Designing a minibinder for a bacterial protein phosphatase

A tryptophan sits among arginines, lysines and a phenylalanine at a site on serine/threonine protein phosphatase 1 from Alphaproteobacteria, the target of this 63-residue helical minibinder. However plausible they seem, the structures and binding effects described here are all computed, not measured.

Target sequence: MFAKLFRSRPSAQAEPSGSIPDGQRIYAIGDIHGRLDLLQDLLARIAADEAGRTAADTQLIFLGDLIDRGPESAQTVEFLRQLALERPKDRTRFLAGNHEEVFLSSLDGDEKTLRFFTKIGGRETILSYGFTEAEYDALDYPELSAELQERVPAEHRAFLADFEDMIIIGDYAFVHAGIRPGEALSRQQGKDLRWIRSEFIEHRGALEKIIVHGHTITEAVEMTAHRIGLDTGAYASGRLTAMGFESNRRWVIDTAD

Starting binder: MELTPEQRRKAIEKYLEENKDVPISTILEKLEDYMIPIDYDTIYSFLLKNGLDVDDFIENLKD

Residues numbered up to 63 are the binder's and higher numbers are the target's, unless stated otherwise. Each variant is built on, and compared with, the working design, meaning the best so far.

What is the expected binding outcome of D to G at position 41?

Result: Likely comparable to the start, so it is not kept. In helix 3, D41 forms a salt bridge with target R69, hydrogen bonds to H99 and rests on I120. Glycine only grazes I120 and W195. The contacts do not explain why this costs so little.

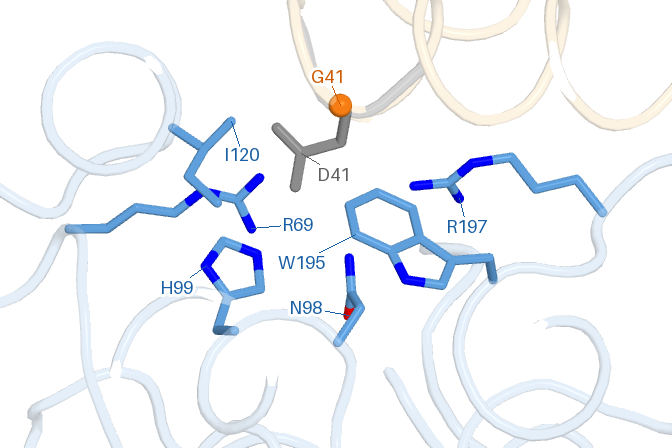
D to G at position 41 near target R69, H99 and I120, with the old side chain gray, the new orange and the target blue. In every panel, a dashed line is a polar contact in that particular model; the description keeps to bonds found in a majority of the models.

What do L to I at position 48 and F to L at position 57 do to affinity?

Result: They lower predicted affinity and are dropped. I48 keeps leucine's contacts with target K191 and W195, but in helix 4 the smaller L57 hardly reaches F116, and I58 loses it too. Neither substitution can be blamed alone.

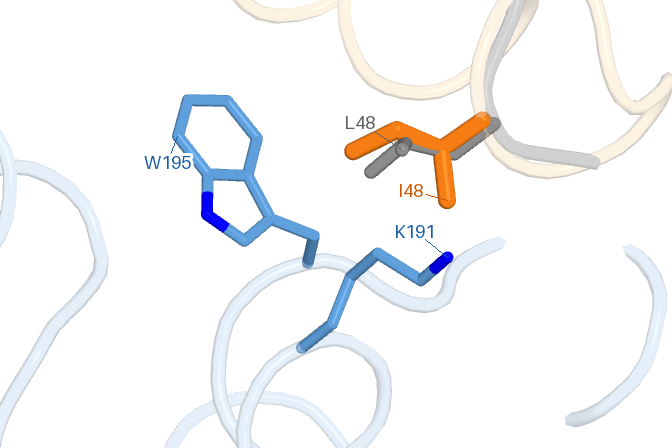
L to I at position 48, with target K191 and W195.

What is the expected affinity change for Y to T at position 44 with L to D at position 61?

Result: A large decrease, so both are discarded. Y44 lies against target F116 and W195, and L61 against R115 and F116. The variant cannot be placed reliably, so lost hydrophobic cover is only a possible cause.

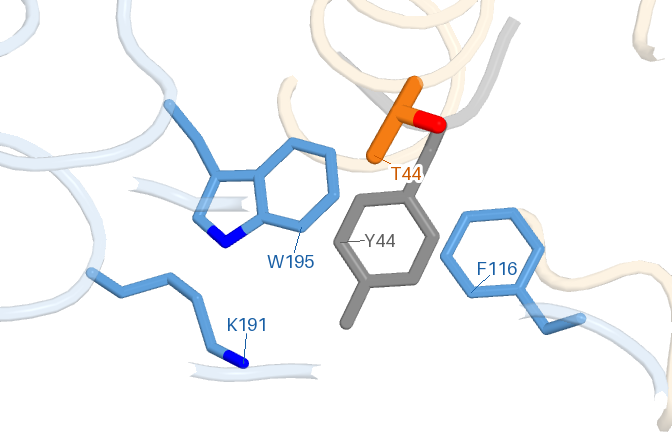
Y to T at position 44, laid onto the earlier design's pose, with target F116, K191 and W195.

Would K to N at position 49 be worth keeping?

Result: Yes, predicted binding improves, and N49 enters the working design. Lysine hydrogen bonds to target S198 and leans on E199, whereas asparagine settles against I196. A short, neutral side chain may sit more easily on this largely basic surface.

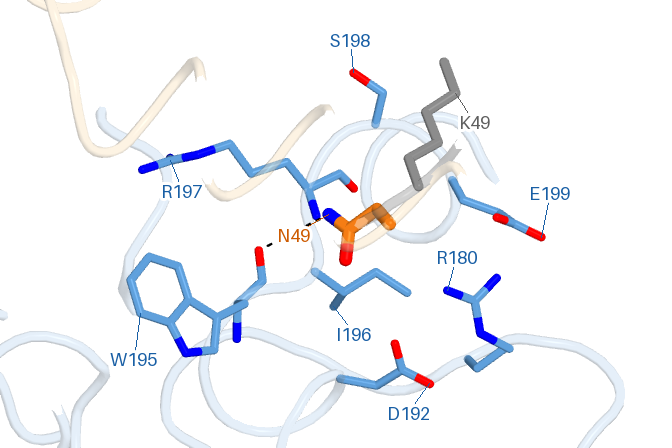
K to N at position 49, with target I196, S198 and E199.

What would you expect from N to K at position 49 with D to E at position 63?

Result: Expect much weaker binding, so neither stays. K49 returns from target I196 to S198 and E199. E63 keeps the salt bridge to R115 and adds contact with Y141, but L61 slips off R115. Undoing the previous gain probably contributes.

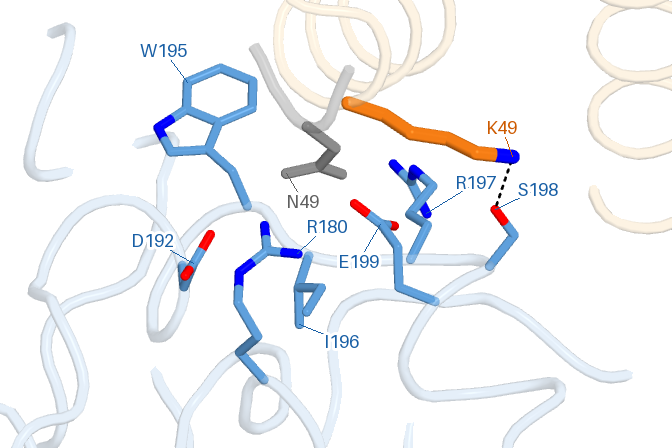
N to K at position 49, with target I196, S198 and E199.

How is binding expected to fare with D to E at position 41 and I to L at position 58?

Result: Likely improved, and both are carried forward. E41 retains target R69, H99 and I120, adding a salt bridge to R197 and a hydrogen bond to N98. L58 keeps F116 but leaves K112. Glutamate's extra methylene plausibly lets it span the arginines, though its effect is not isolated.

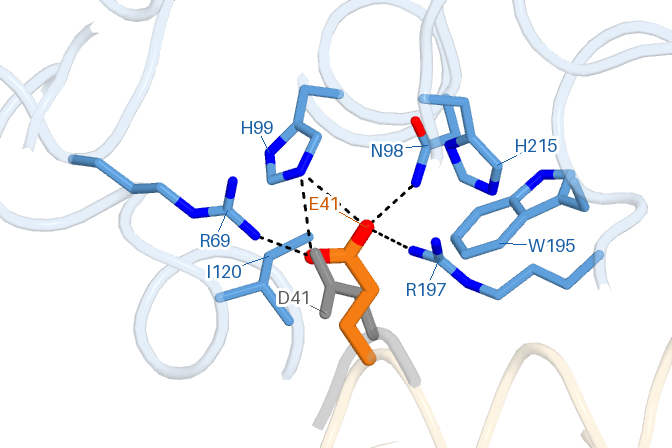
D to E at position 41, with target R69, N98, H99 and R197.

What do E to R at position 13 and L to T at position 61 do to affinity?

Result: They are predicted to lower it and are set aside. In helix 1, R13 loses glutamate's hydrogen bond to target S198 and brings positive charge toward R197. In the terminal loop, T61 keeps K119 but gives up leucine's packing against R115 and F116. Either could matter.

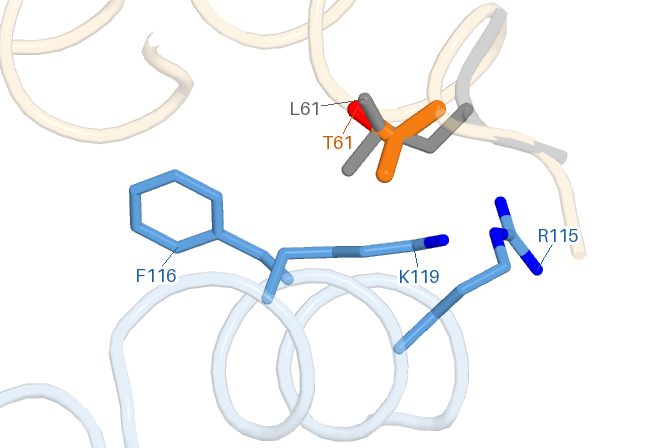
L to T at position 61, with target R115, F116 and K119.

What affinity change is expected for E to M at position 13 with L to Y at position 61?

Result: A large decrease, and the working design stands. M13 also loses the bond to target S198. Y61 hydrogen bonds to the backbone of F116 instead of packing against that residue, and F57 loses F116 as well. Uncovering that ring may be part of the cost.

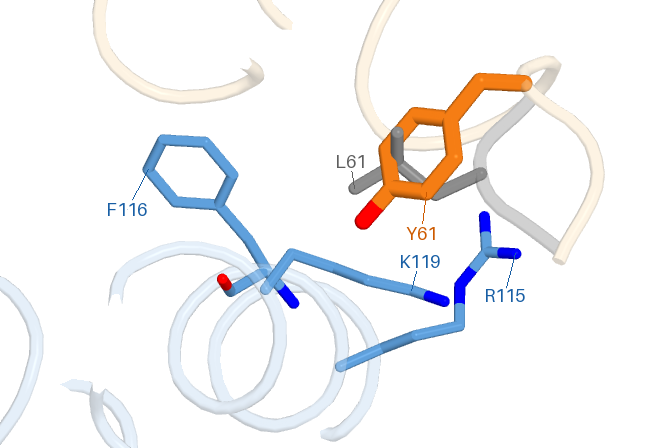
L to Y at position 61, with target R115, F116 and K119.

Would E to R at position 41 and K to V at position 62 be worth adopting?

Result: No, predicted binding declines sharply. R41 puts positive charge beside target R69 and R197, where glutamate forms salt bridges, and the binder shifts. V62 preserves the backbone hydrogen bond to K119, making repulsion at position 41 the likelier cause.

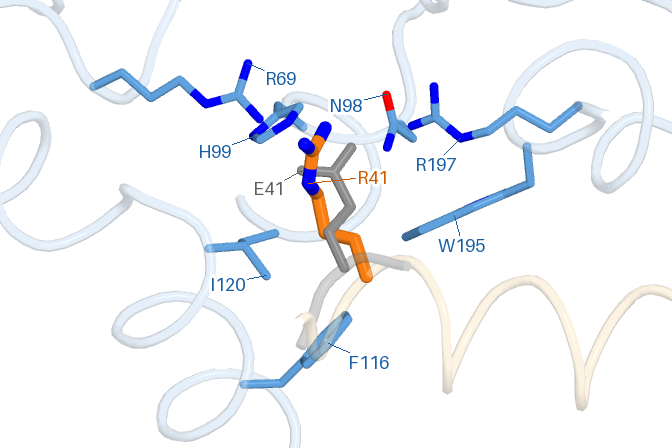
E to R at position 41, with target R69, H99 and R197.

What would you expect from L to A at position 48 with F to L at position 57?

Result: Expect roughly unchanged binding, so the pair is not taken up. A48 keeps target K191 but loses W195, and L57 only brushes F116. New contacts, including a hydrogen bond from Y44 to K191, may offset the lost packing.

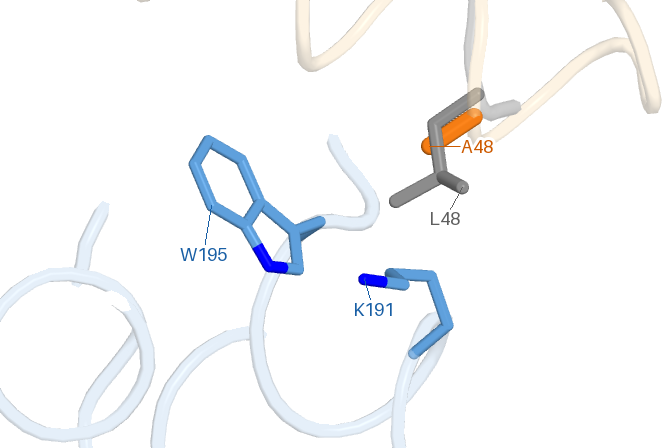
L to A at position 48, with target K191 and W195.

What is the expected binding outcome of N to H at position 50?

Result: Likely comparable, and N50 stays. Asparagine scarcely reaches target E199 and histidine makes no lasting contact, so this helix 3 position seems peripheral.

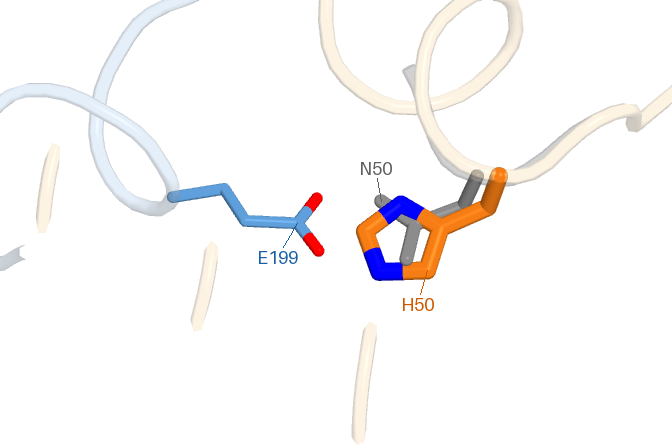
N to H at position 50, with target E199.

What do T to I at position 42 and F to L at position 57 do to affinity?

Result: They raise predicted affinity and join the working design. T42 has no stable partner, while I42 lies against target R197, whose long side chain offers nonpolar surface. L57 loosens contact with F116. Elsewhere, E32 gains a salt bridge to K119 and P37 meets I120. Since earlier variants with L57 bring no gain, I42 is the likelier contributor, though it is not tried alone.

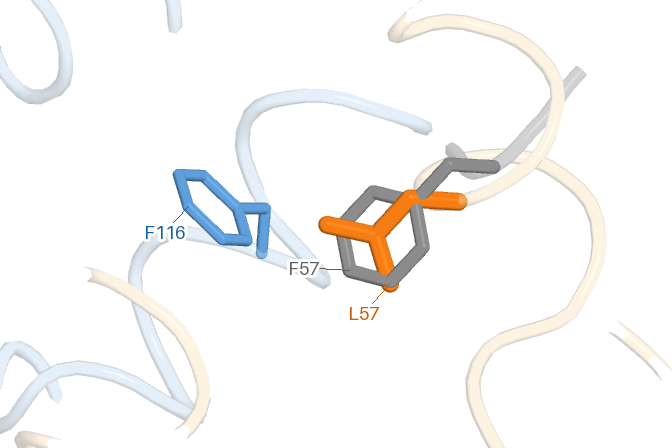
F to L at position 57, with target F116.

What is the expected affinity change for E to W at position 6?

Result: None to speak of, so E6 remains. The substitution removes a negative charge near target E222, but tryptophan finds nothing to hold, and its large ring apparently goes unused.

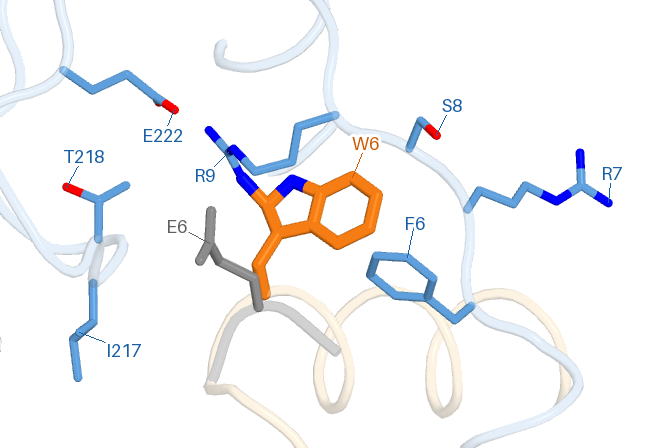
E to W at position 6, with target I217, T218 and E222.

Would Y to F at position 40 and S to E at position 45 be worth keeping?

Result: Not especially; predicted binding barely changes, and both are left out. F40 rests on target K119 as tyrosine does. E45 trades serine's hydrogen bonds to R197 and the W195 backbone for a salt bridge to R197 and a hydrogen bond to H215, perhaps an even exchange.

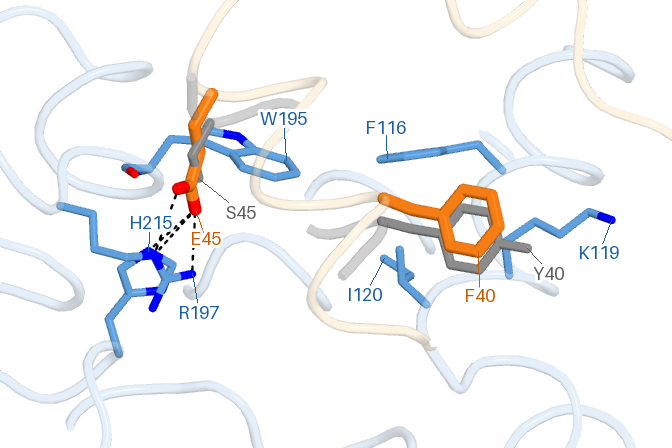
S to E at position 45 and Y to F at position 40, with target K119, W195, R197 and H215.

What would you expect from L to V at position 57 with L to F at position 61?

Result: Expect weaker binding, so both leucines stay. V57 loses its faint contact with target F116. F61 still meets F116 but no longer packs against R115 or K119, suggesting that a rigid ring fits here less well than leucine.

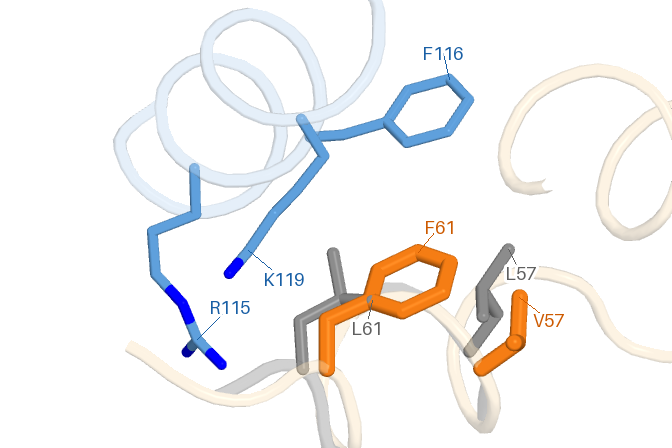
L to F at position 61 and L to V at position 57, with target R115, F116 and K119.

How is binding expected to fare with N to K at position 49 and D to E at position 63 in the present working design?

Result: Likely comparable, and neither is adopted. K49 exchanges target R180 and I196 for a hydrogen bond to S198, while E63 keeps the R115 salt bridge but loses Y141. The same pair fares far worse earlier, so its effect seems to depend on the surrounding sequence, in a way the contacts do not settle.

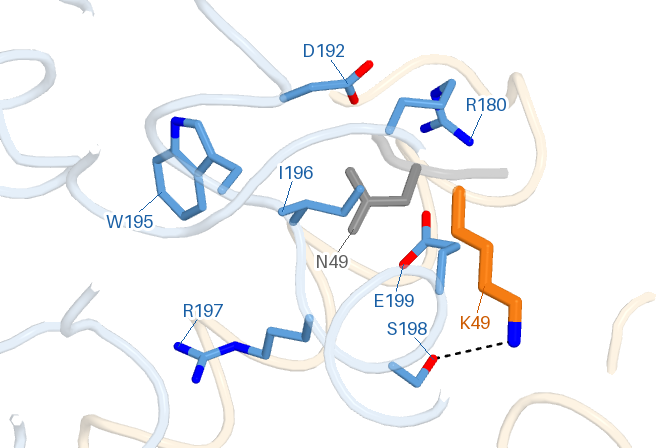
N to K at position 49, with target R180, I196, S198 and E199.

What do D to G at position 21 and T to S at position 26 do to affinity?

Result: They leave predicted affinity about the same and are not retained. These positions, in a loop and helix 2 respectively, make no sustained target contact before or after.

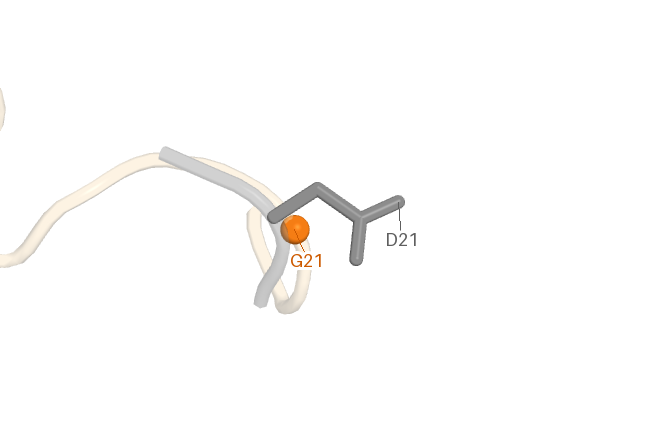
D to G at position 21, with no target residue close enough to draw.

What is the expected affinity change for L to V at position 48?

Result: Essentially none, so L48 stays. Valine still touches target K191 and W195, which suggests that a smaller hydrophobic side chain suffices.

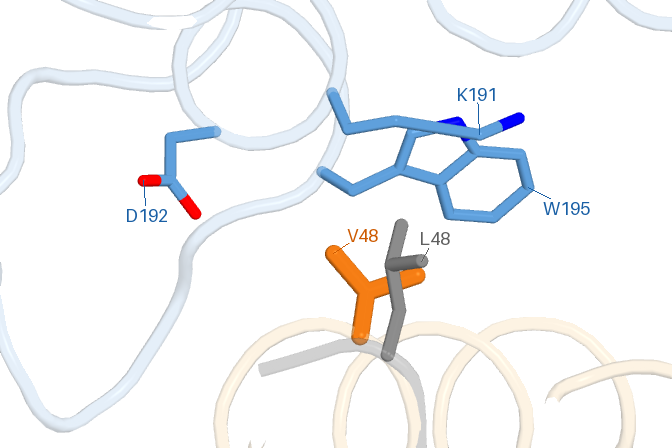
L to V at position 48, with target K191, D192 and W195.

The best design overall carries D to E at position 41, T to I at position 42, K to N at position 49, F to L at position 57 and I to L at position 58. It is predicted to bind far better than the start, with a confidently modelled interface.

Final binder: MELTPEQRRKAIEKYLEENKDVPISTILEKLEDYMIPIDYEIIYSFLLNNGLDVDDLLENLKD

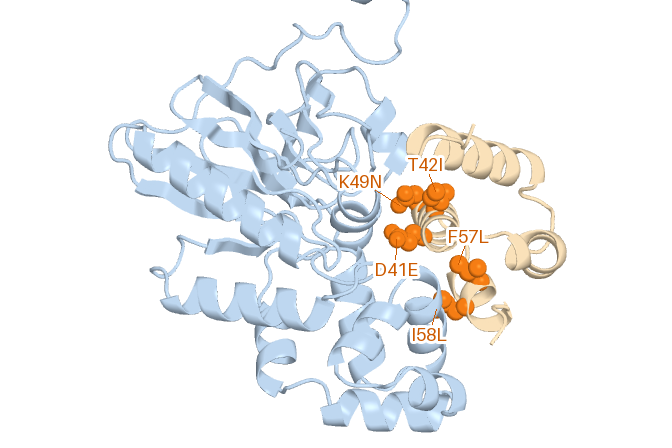
The whole final complex, with the target pale blue, the binder pale orange and side chains that differ from the start as orange spheres.

What does this target want from a binder? The predictions favor an interface carried by helix 3, with glutamate at position 41 reaching target R69 and R197, a hydrophobic side chain at 42 against R197, tyrosine at 44 across F116 and W195, and a short, neutral asparagine at 49 beside I196. Toward the C terminus, they favor leucines at 58 and 61 over F116, while acidic residues at 32, 59 and 63 pair with K119, K112 and R115. Most of these preferences are inferred from contacts or paired substitutions.

Position 48 tolerates smaller nonpolar side chains, 57 need not be aromatic, and the substitutions tried at 6, 21, 26, 40, 45 and 50 change little. The predictions argue against positive charge at 41, against giving up Y44 and L61 together, and against replacing L61 with a polar or aromatic residue.